How can a small helical protein grip a surface where acidic side chains surround a modest nonpolar patch? Burying a carboxylate costs it its water, so a binder must offer it a partner or leave it exposed, while still fitting closely against the uncharged surface nearby. This is the problem posed by a site on the PepSY domain-containing protein of Paracoccus yeei. All structures and outcomes described here are computed, not measured.

The target sequence is: MKRILLASTLIAFGAPAFADTDPTADQVAKIDEALAAMTCEVDADNIDVENDGSFDLDDVICADGQYDIKLNADFTEKERRKE

The starting design, a 67-residue minibinder, is: PSEEEIENIIRIAIKLTEKKFGGKDEEKYRRALEKFAEILERGIRNNESPIEIAEEFKRTLEEIANQ

On the binder's first helix, Ile12 lies against target Thr39, Cys40, Cys62 and Ala63. Binder Arg11 and Lys15 form salt bridges with target Glu41, and Lys15 also reaches target Asp32. From the third helix, binder Pro50 rests on target Ala63 and Asp64. Each candidate is compared with the reference, the best design so far, which is initially the starting design.

## Positions 16 and 19

What happens when the first helix receives p.Leu16Arg and p.Lys19Met together? The candidate ranks about level with the reference, which stays in place. Binder Arg16 keeps leucine's contact with target Ala36 and adds a hydrogen bond to its backbone. Binder Met19 settles against target Asp32 and Glu33, which lysine only grazes. Meanwhile, binder Lys58 loses its hydrogen bonds to target Ala36 and Thr39, so gains and losses may cancel.

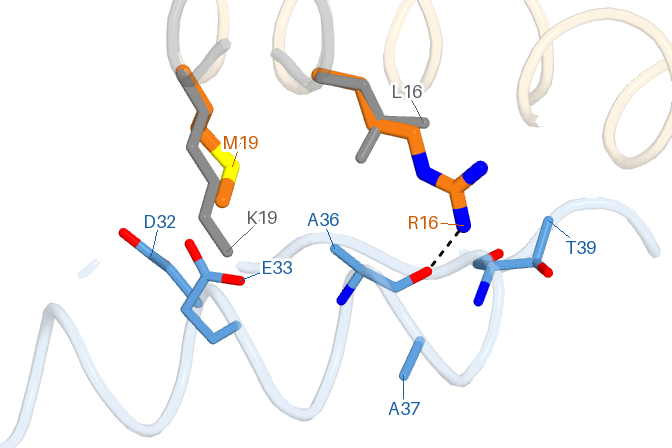
The substitutions p.Leu16Arg and p.Lys19Met near target Asp32, Glu33 and Ala36, with old side chains gray, new ones orange and target residues blue. The close-ups each come from a single predicted structure, whose polar contacts are dashed; the text counts only contacts that most of the models share.

## Positions 8 and 55

How does the binder respond to the aromatic pair p.Asn8Phe and p.Glu55Tyr? It ranks lower. On the first helix, Phe8 spreads over target Thr39, Glu41 and Ile61 through Ala63, but cannot reproduce asparagine's hydrogen bond to the target Cys62 backbone. On the third, Tyr55 gives up glutamate's hydrogen bond to target Thr39. The binder also shifts on the target, and neither substitution can be blamed alone.

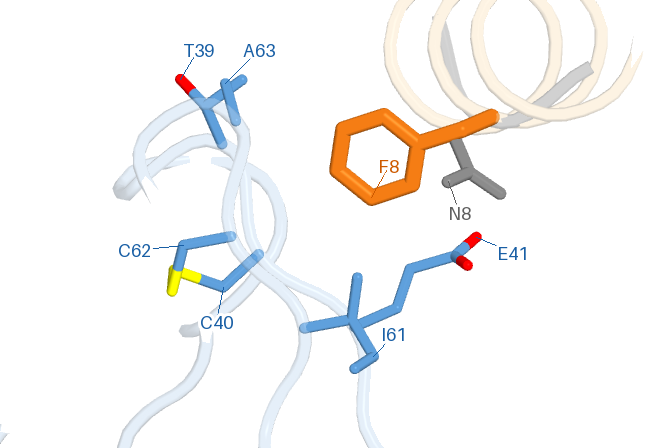
The substitution p.Asn8Phe near target Ile61, Cys62 and Ala63, with the old binder laid onto the new pose.

## Position 54

What does p.Ala54Ile do on the third helix? This candidate ranks far lower. Binder Ala54 only brushes target Thr39 and Ala63, and with isoleucine no reliable bound arrangement is predicted. The branched side chain may need more room than this spot offers.

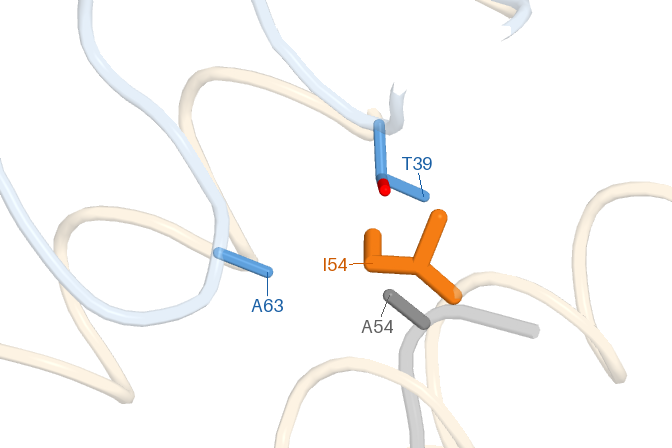
The substitution p.Ala54Ile beside target Thr39 and Ala63.

## Position 11

What follows when p.Arg11Ile removes a charge from the first helix? The ranking is essentially unchanged, and arginine stays. The salt bridge to target Glu41 disappears, and contact with target Ile61 becomes faint. Binder Lys15 also loses its salt bridges and its hydrogen bond to the target Val42 backbone. Binder Ile12 gains contact with target Ile61, which may compensate, though the contacts do not fully explain the tie.

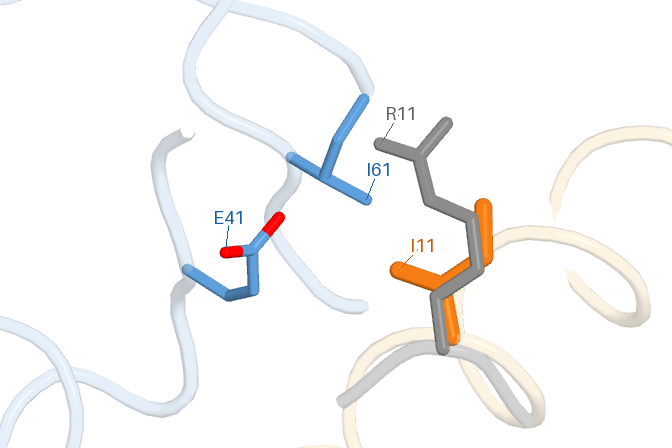
The substitution p.Arg11Ile beside target Glu41 and Ile61.

## Position 5

Does shortening an acidic side chain with p.Glu5Asp matter? It does, and the candidate ranks lower. Near the start of the first helix, Glu5 skims target Ala63 and Asp64, whereas Asp5 skims only Ala63. Binder Ile12 gains target Ile61, but binder Pro50 loses target Asp64, so the cost may be indirect.

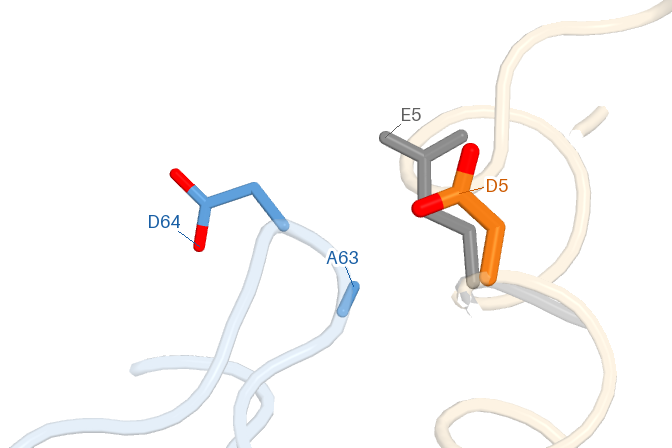
The substitution p.Glu5Asp near target Ala63 and Asp64.

## Position 58

How does p.Lys58Leu, a nonpolar replacement on the third helix, fare? It ranks higher and becomes the reference. Lysine hydrogen-bonds to target Thr39 and the backbone of Ala36 and Ala37, while leucine scarcely reaches Ala36. Binder Glu55 also loses its hydrogen bond to target Thr39.

In exchange, binder Asn8 and Ile9 close onto target Ala63, and binder Ile12 onto target Ile61. Surface hydrogen bonds compete with water and often contribute little, so closer seating of the first helix plausibly outweighs their loss.

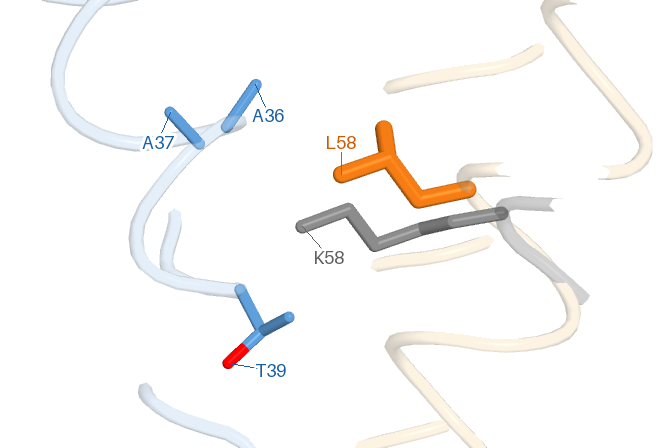
The substitution p.Lys58Leu near target Ala36, Ala37 and Thr39.

## Position 54 alongside Leu58

With binder Leu58 carried forward, what does p.Ala54Ile do? The result ranks far lower. Both alanine and isoleucine lean on target Thr39, but binder Ile9 now loses target Ala63, and binder Pro50 and Ile51 lose target Asp64. The extra bulk seems to prop neighboring residues away from the loop.

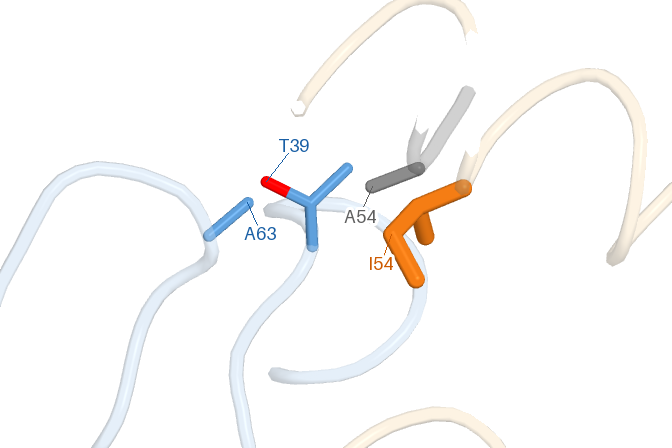
The substitution p.Ala54Ile with target Thr39 and Ala63.

## Position 9

What comes of placing a ring on the first helix with p.Ile9Tyr? The candidate ranks far lower. Binder Ile9 sits against target Ala63 in the reference, whereas the tyrosine variant cannot be placed on the target with confidence. Crowding by the longer side chain is one possible cause.

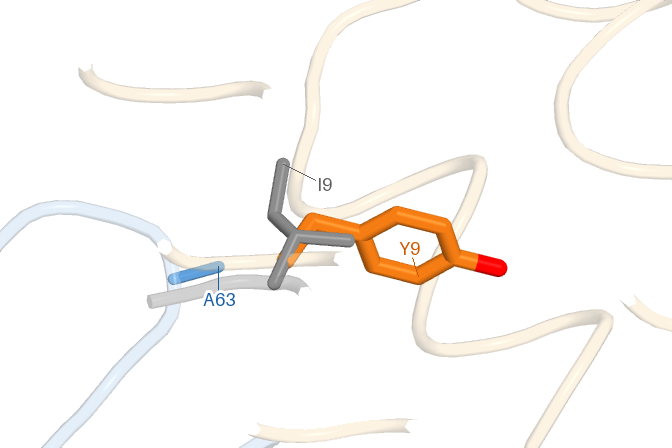
The substitution p.Ile9Tyr beside target Ala63.

## Positions 19 and 52

What is the combined effect of p.Lys19Arg and p.Glu52Ala? The pair ranks higher, and both enter the reference. Binder Arg19 lies against target Asp32, although without the salt bridge that Lys19 makes in the outgoing reference. Position 52, on the third helix, has no persistent target contact before or after, and binder Ile12 gains target Thr39. Removing a negative charge may ease the approach to an acidic surface, but the two contributions cannot be separated.

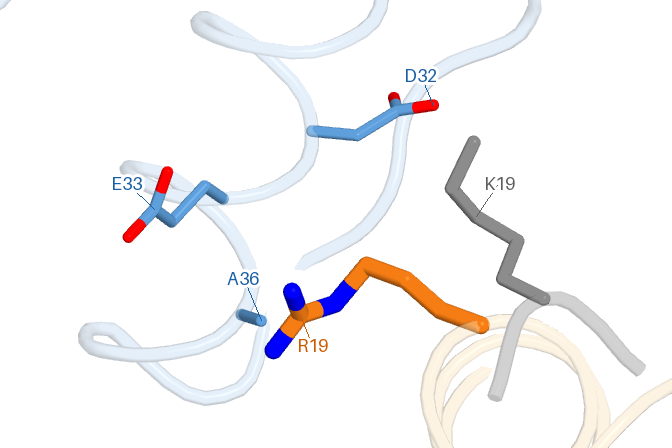
The substitution p.Lys19Arg near target Asp32, Glu33 and Ala36.

## Methionine at position 58

How does the longer, more flexible side chain of p.Leu58Met compare? It ranks lower. In the current reference, binder Leu58 rests on target Thr39, and methionine extends that contact to target Ala36 and Ala37. Touching more surface thus need not improve predicted binding. The cost of ordering a flexible chain may matter, which would also fit leucine's advantage over lysine.

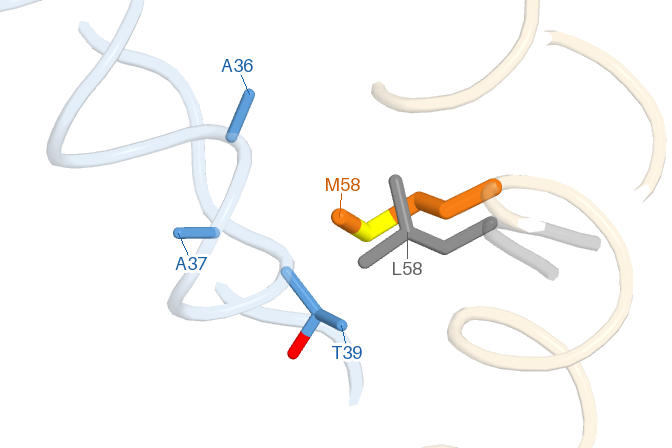
The substitution p.Leu58Met near target Ala36, Ala37 and Thr39.

## Position 54 alongside Arg19 and Ala52

Does p.Ala54Ile behave differently now that the binder carries Arg19 and Ala52? No, it again ranks far lower. Its own contact with target Thr39 persists, but binder Ile12 loses that residue, and binder Pro50 and Ile51 part from target Asp64. The repetition suggests a local problem of fit.

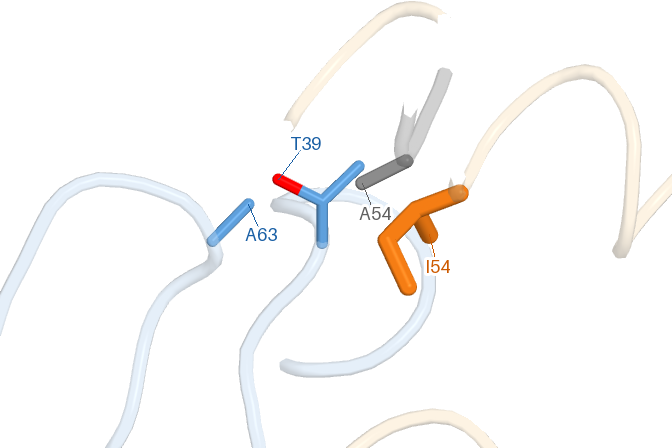
The substitution p.Ala54Ile next to target Thr39 and Ala63.

## Proline at position 54

What about the more compact p.Ala54Pro? This candidate ranks lower. Binder Pro54 keeps alanine's contact with target Thr39 and adds target Ala63, while binder Arg19 moves from target Asp32 to Glu33. Proline is still larger than alanine and lacks the backbone amide hydrogen that helices use, so either bulk or helix strain could be responsible.

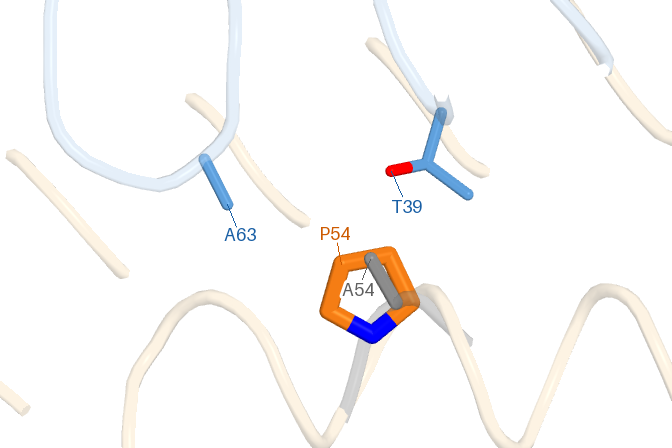
The substitution p.Ala54Pro beside target Thr39 and Ala63.

## Position 50

What happens at the start of the third helix with p.Pro50Phe? The design ranks far lower. Binder Pro50 fits against target Ala63 and Asp64, but phenylalanine yields no dependable model of the complex. Proline suits the first turn of a helix, and its small, rigid ring may serve both the fold and the fit.

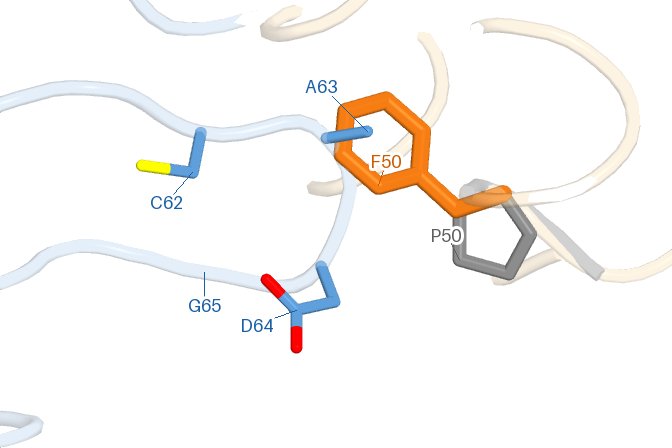
The p.Pro50Phe variant laid onto the earlier design's pose, near target Ala63 and Asp64.

## Positions 19 and 50

How do the lysines of p.Arg19Lys and p.Pro50Lys fare near the target's acids? Together they rank far lower. In the reference, binder Arg19 meets target Asp32, and binder Pro50 meets target Ala63 and Asp64. The candidate has no trustworthy placement, so its contacts cannot reveal which substitution is responsible.

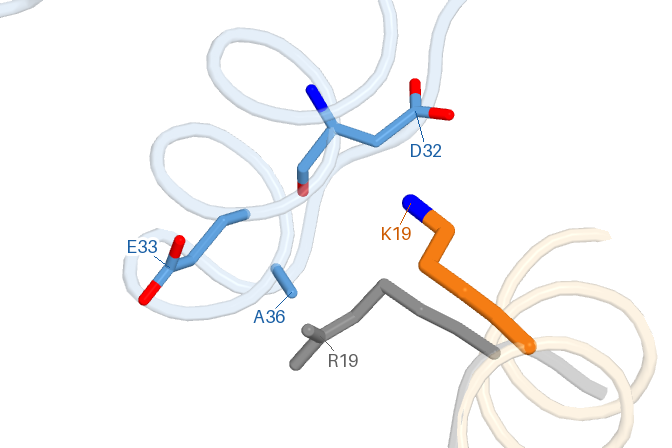
The substitution p.Arg19Lys near target Asp32, Glu33 and Ala36, with the variant laid onto the earlier design's pose.

## Lysine at position 50

What does p.Pro50Lys do by itself? It too ranks far lower, so this substitution suffices for a large drop. Proline's contact with target Ala63 and Asp64 gives way to an uncertain arrangement, even though lysine could in principle pair with aspartate. As with phenylalanine, losing proline's shape is a plausible cause.

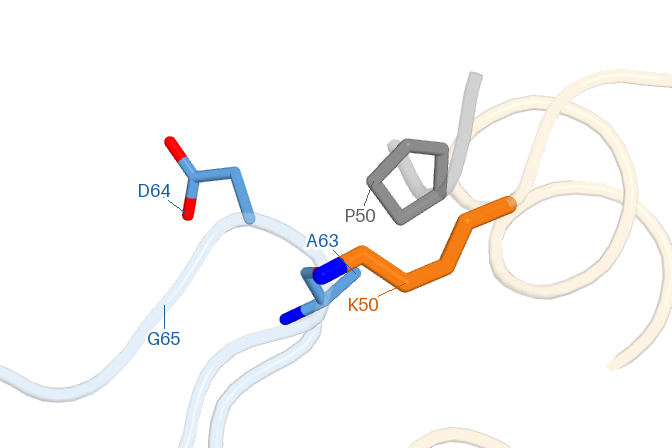
The substitution p.Pro50Lys near target Ala63, Asp64 and Gly65.

## Position 12

What results when p.Ile12Arg adds a positive charge midway along the first helix? The candidate ranks far lower. Binder Ile12 covers target Thr39, Cys40, Ile61, Cys62 and Ala63, and with arginine no convincing complex emerges. This largely nonpolar patch probably cannot repay the cost of stripping water from a long, charged side chain.

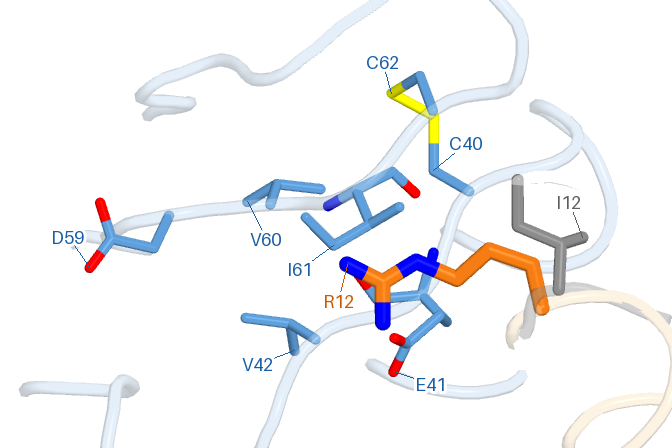
The p.Ile12Arg variant laid onto the earlier design's pose, near target Cys40, Glu41, Ile61 and Cys62.

## Position 16

And what of a negative charge one turn along, from p.Leu16Glu? The candidate ranks higher and becomes the reference. Binder Glu16 lies against target Ala36 just as leucine does, while binder Ile12 gains target Glu41 and loses Thr39 and Ile61. These contacts do not explain the improvement. Glutamate might suit a partly exposed edge or stabilize the helix through nearby basic residues.

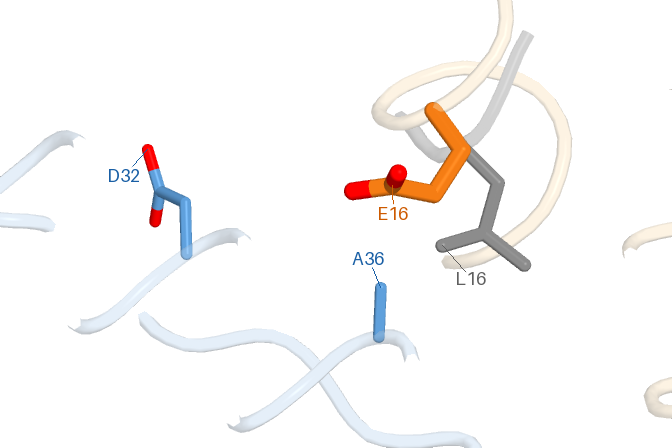
The substitution p.Leu16Glu near target Asp32 and Ala36.

## Positions 15 and 55

How does p.Lys15Arg perform together with p.Glu55Tyr? The combination ranks far lower. Binder Arg15 preserves lysine's salt bridges to target Asp32 and Glu41 and its hydrogen bond to the target Val42 backbone. Binder Tyr55, like glutamate, only grazes target Thr39. Binder Arg11 loses target Ile61, which seems too little to explain such a drop, and neither substitution is tested alone.

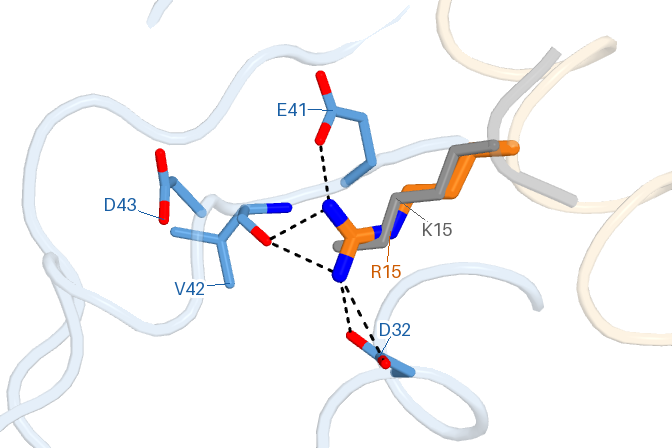
The substitution p.Lys15Arg near target Asp32, Glu41 and Val42.

## What this target wants

The best design overall carries p.Leu16Glu, p.Lys19Arg, p.Glu52Ala and p.Lys58Leu, and it ranks far higher than the starting design, with a confidently predicted interface.

Its sequence is: PSEEEIENIIRIAIKETERKFGGKDEEKYRRALEKFAEILERGIRNNESPIAIAEEFLRTLEEIANQ

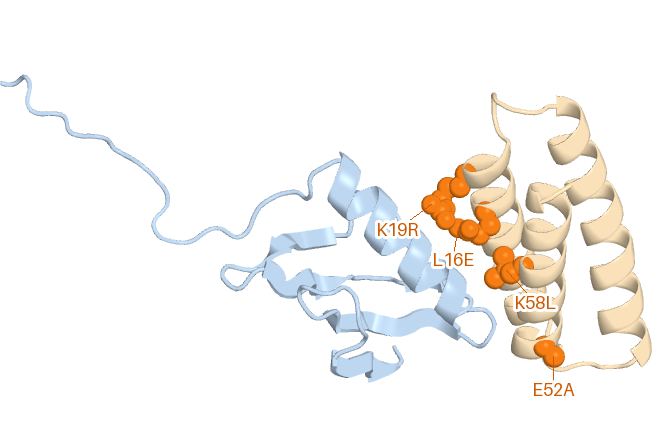
The whole final complex, with the target pale blue, the binder pale orange and side chains that differ from the start as orange spheres.

The predictions favor a closely fitted nonpolar center with a polar rim. On the binder's first helix, aliphatic Ile12 covers the patch around target Cys40 and Cys62, Asn8 hydrogen-bonds to the target backbone, and Lys15 pairs with target Asp32 and Glu41. Binder Arg11 also pairs with target Glu41, although isoleucine does about as well. Around these, the binder does best with glutamate at positions 5 and 16, and with Arg19 and Ala52 taken together.

On the binder's third helix, the predictions favor rigid proline at position 50 against target Ala63 and Asp64, with small alanine at 54 and leucine at 58 against target Thr39. They disfavor larger residues at 54, phenylalanine or lysine at 50, tyrosine at 9, arginine at 12, and long flexible chains at 58. Binder Tyr55 is also disfavored when combined with either Phe8 or Arg15. Across these candidates, predicted binding appears to depend more on seating both helices snugly than on adding contacts or matching every acid with a positive charge.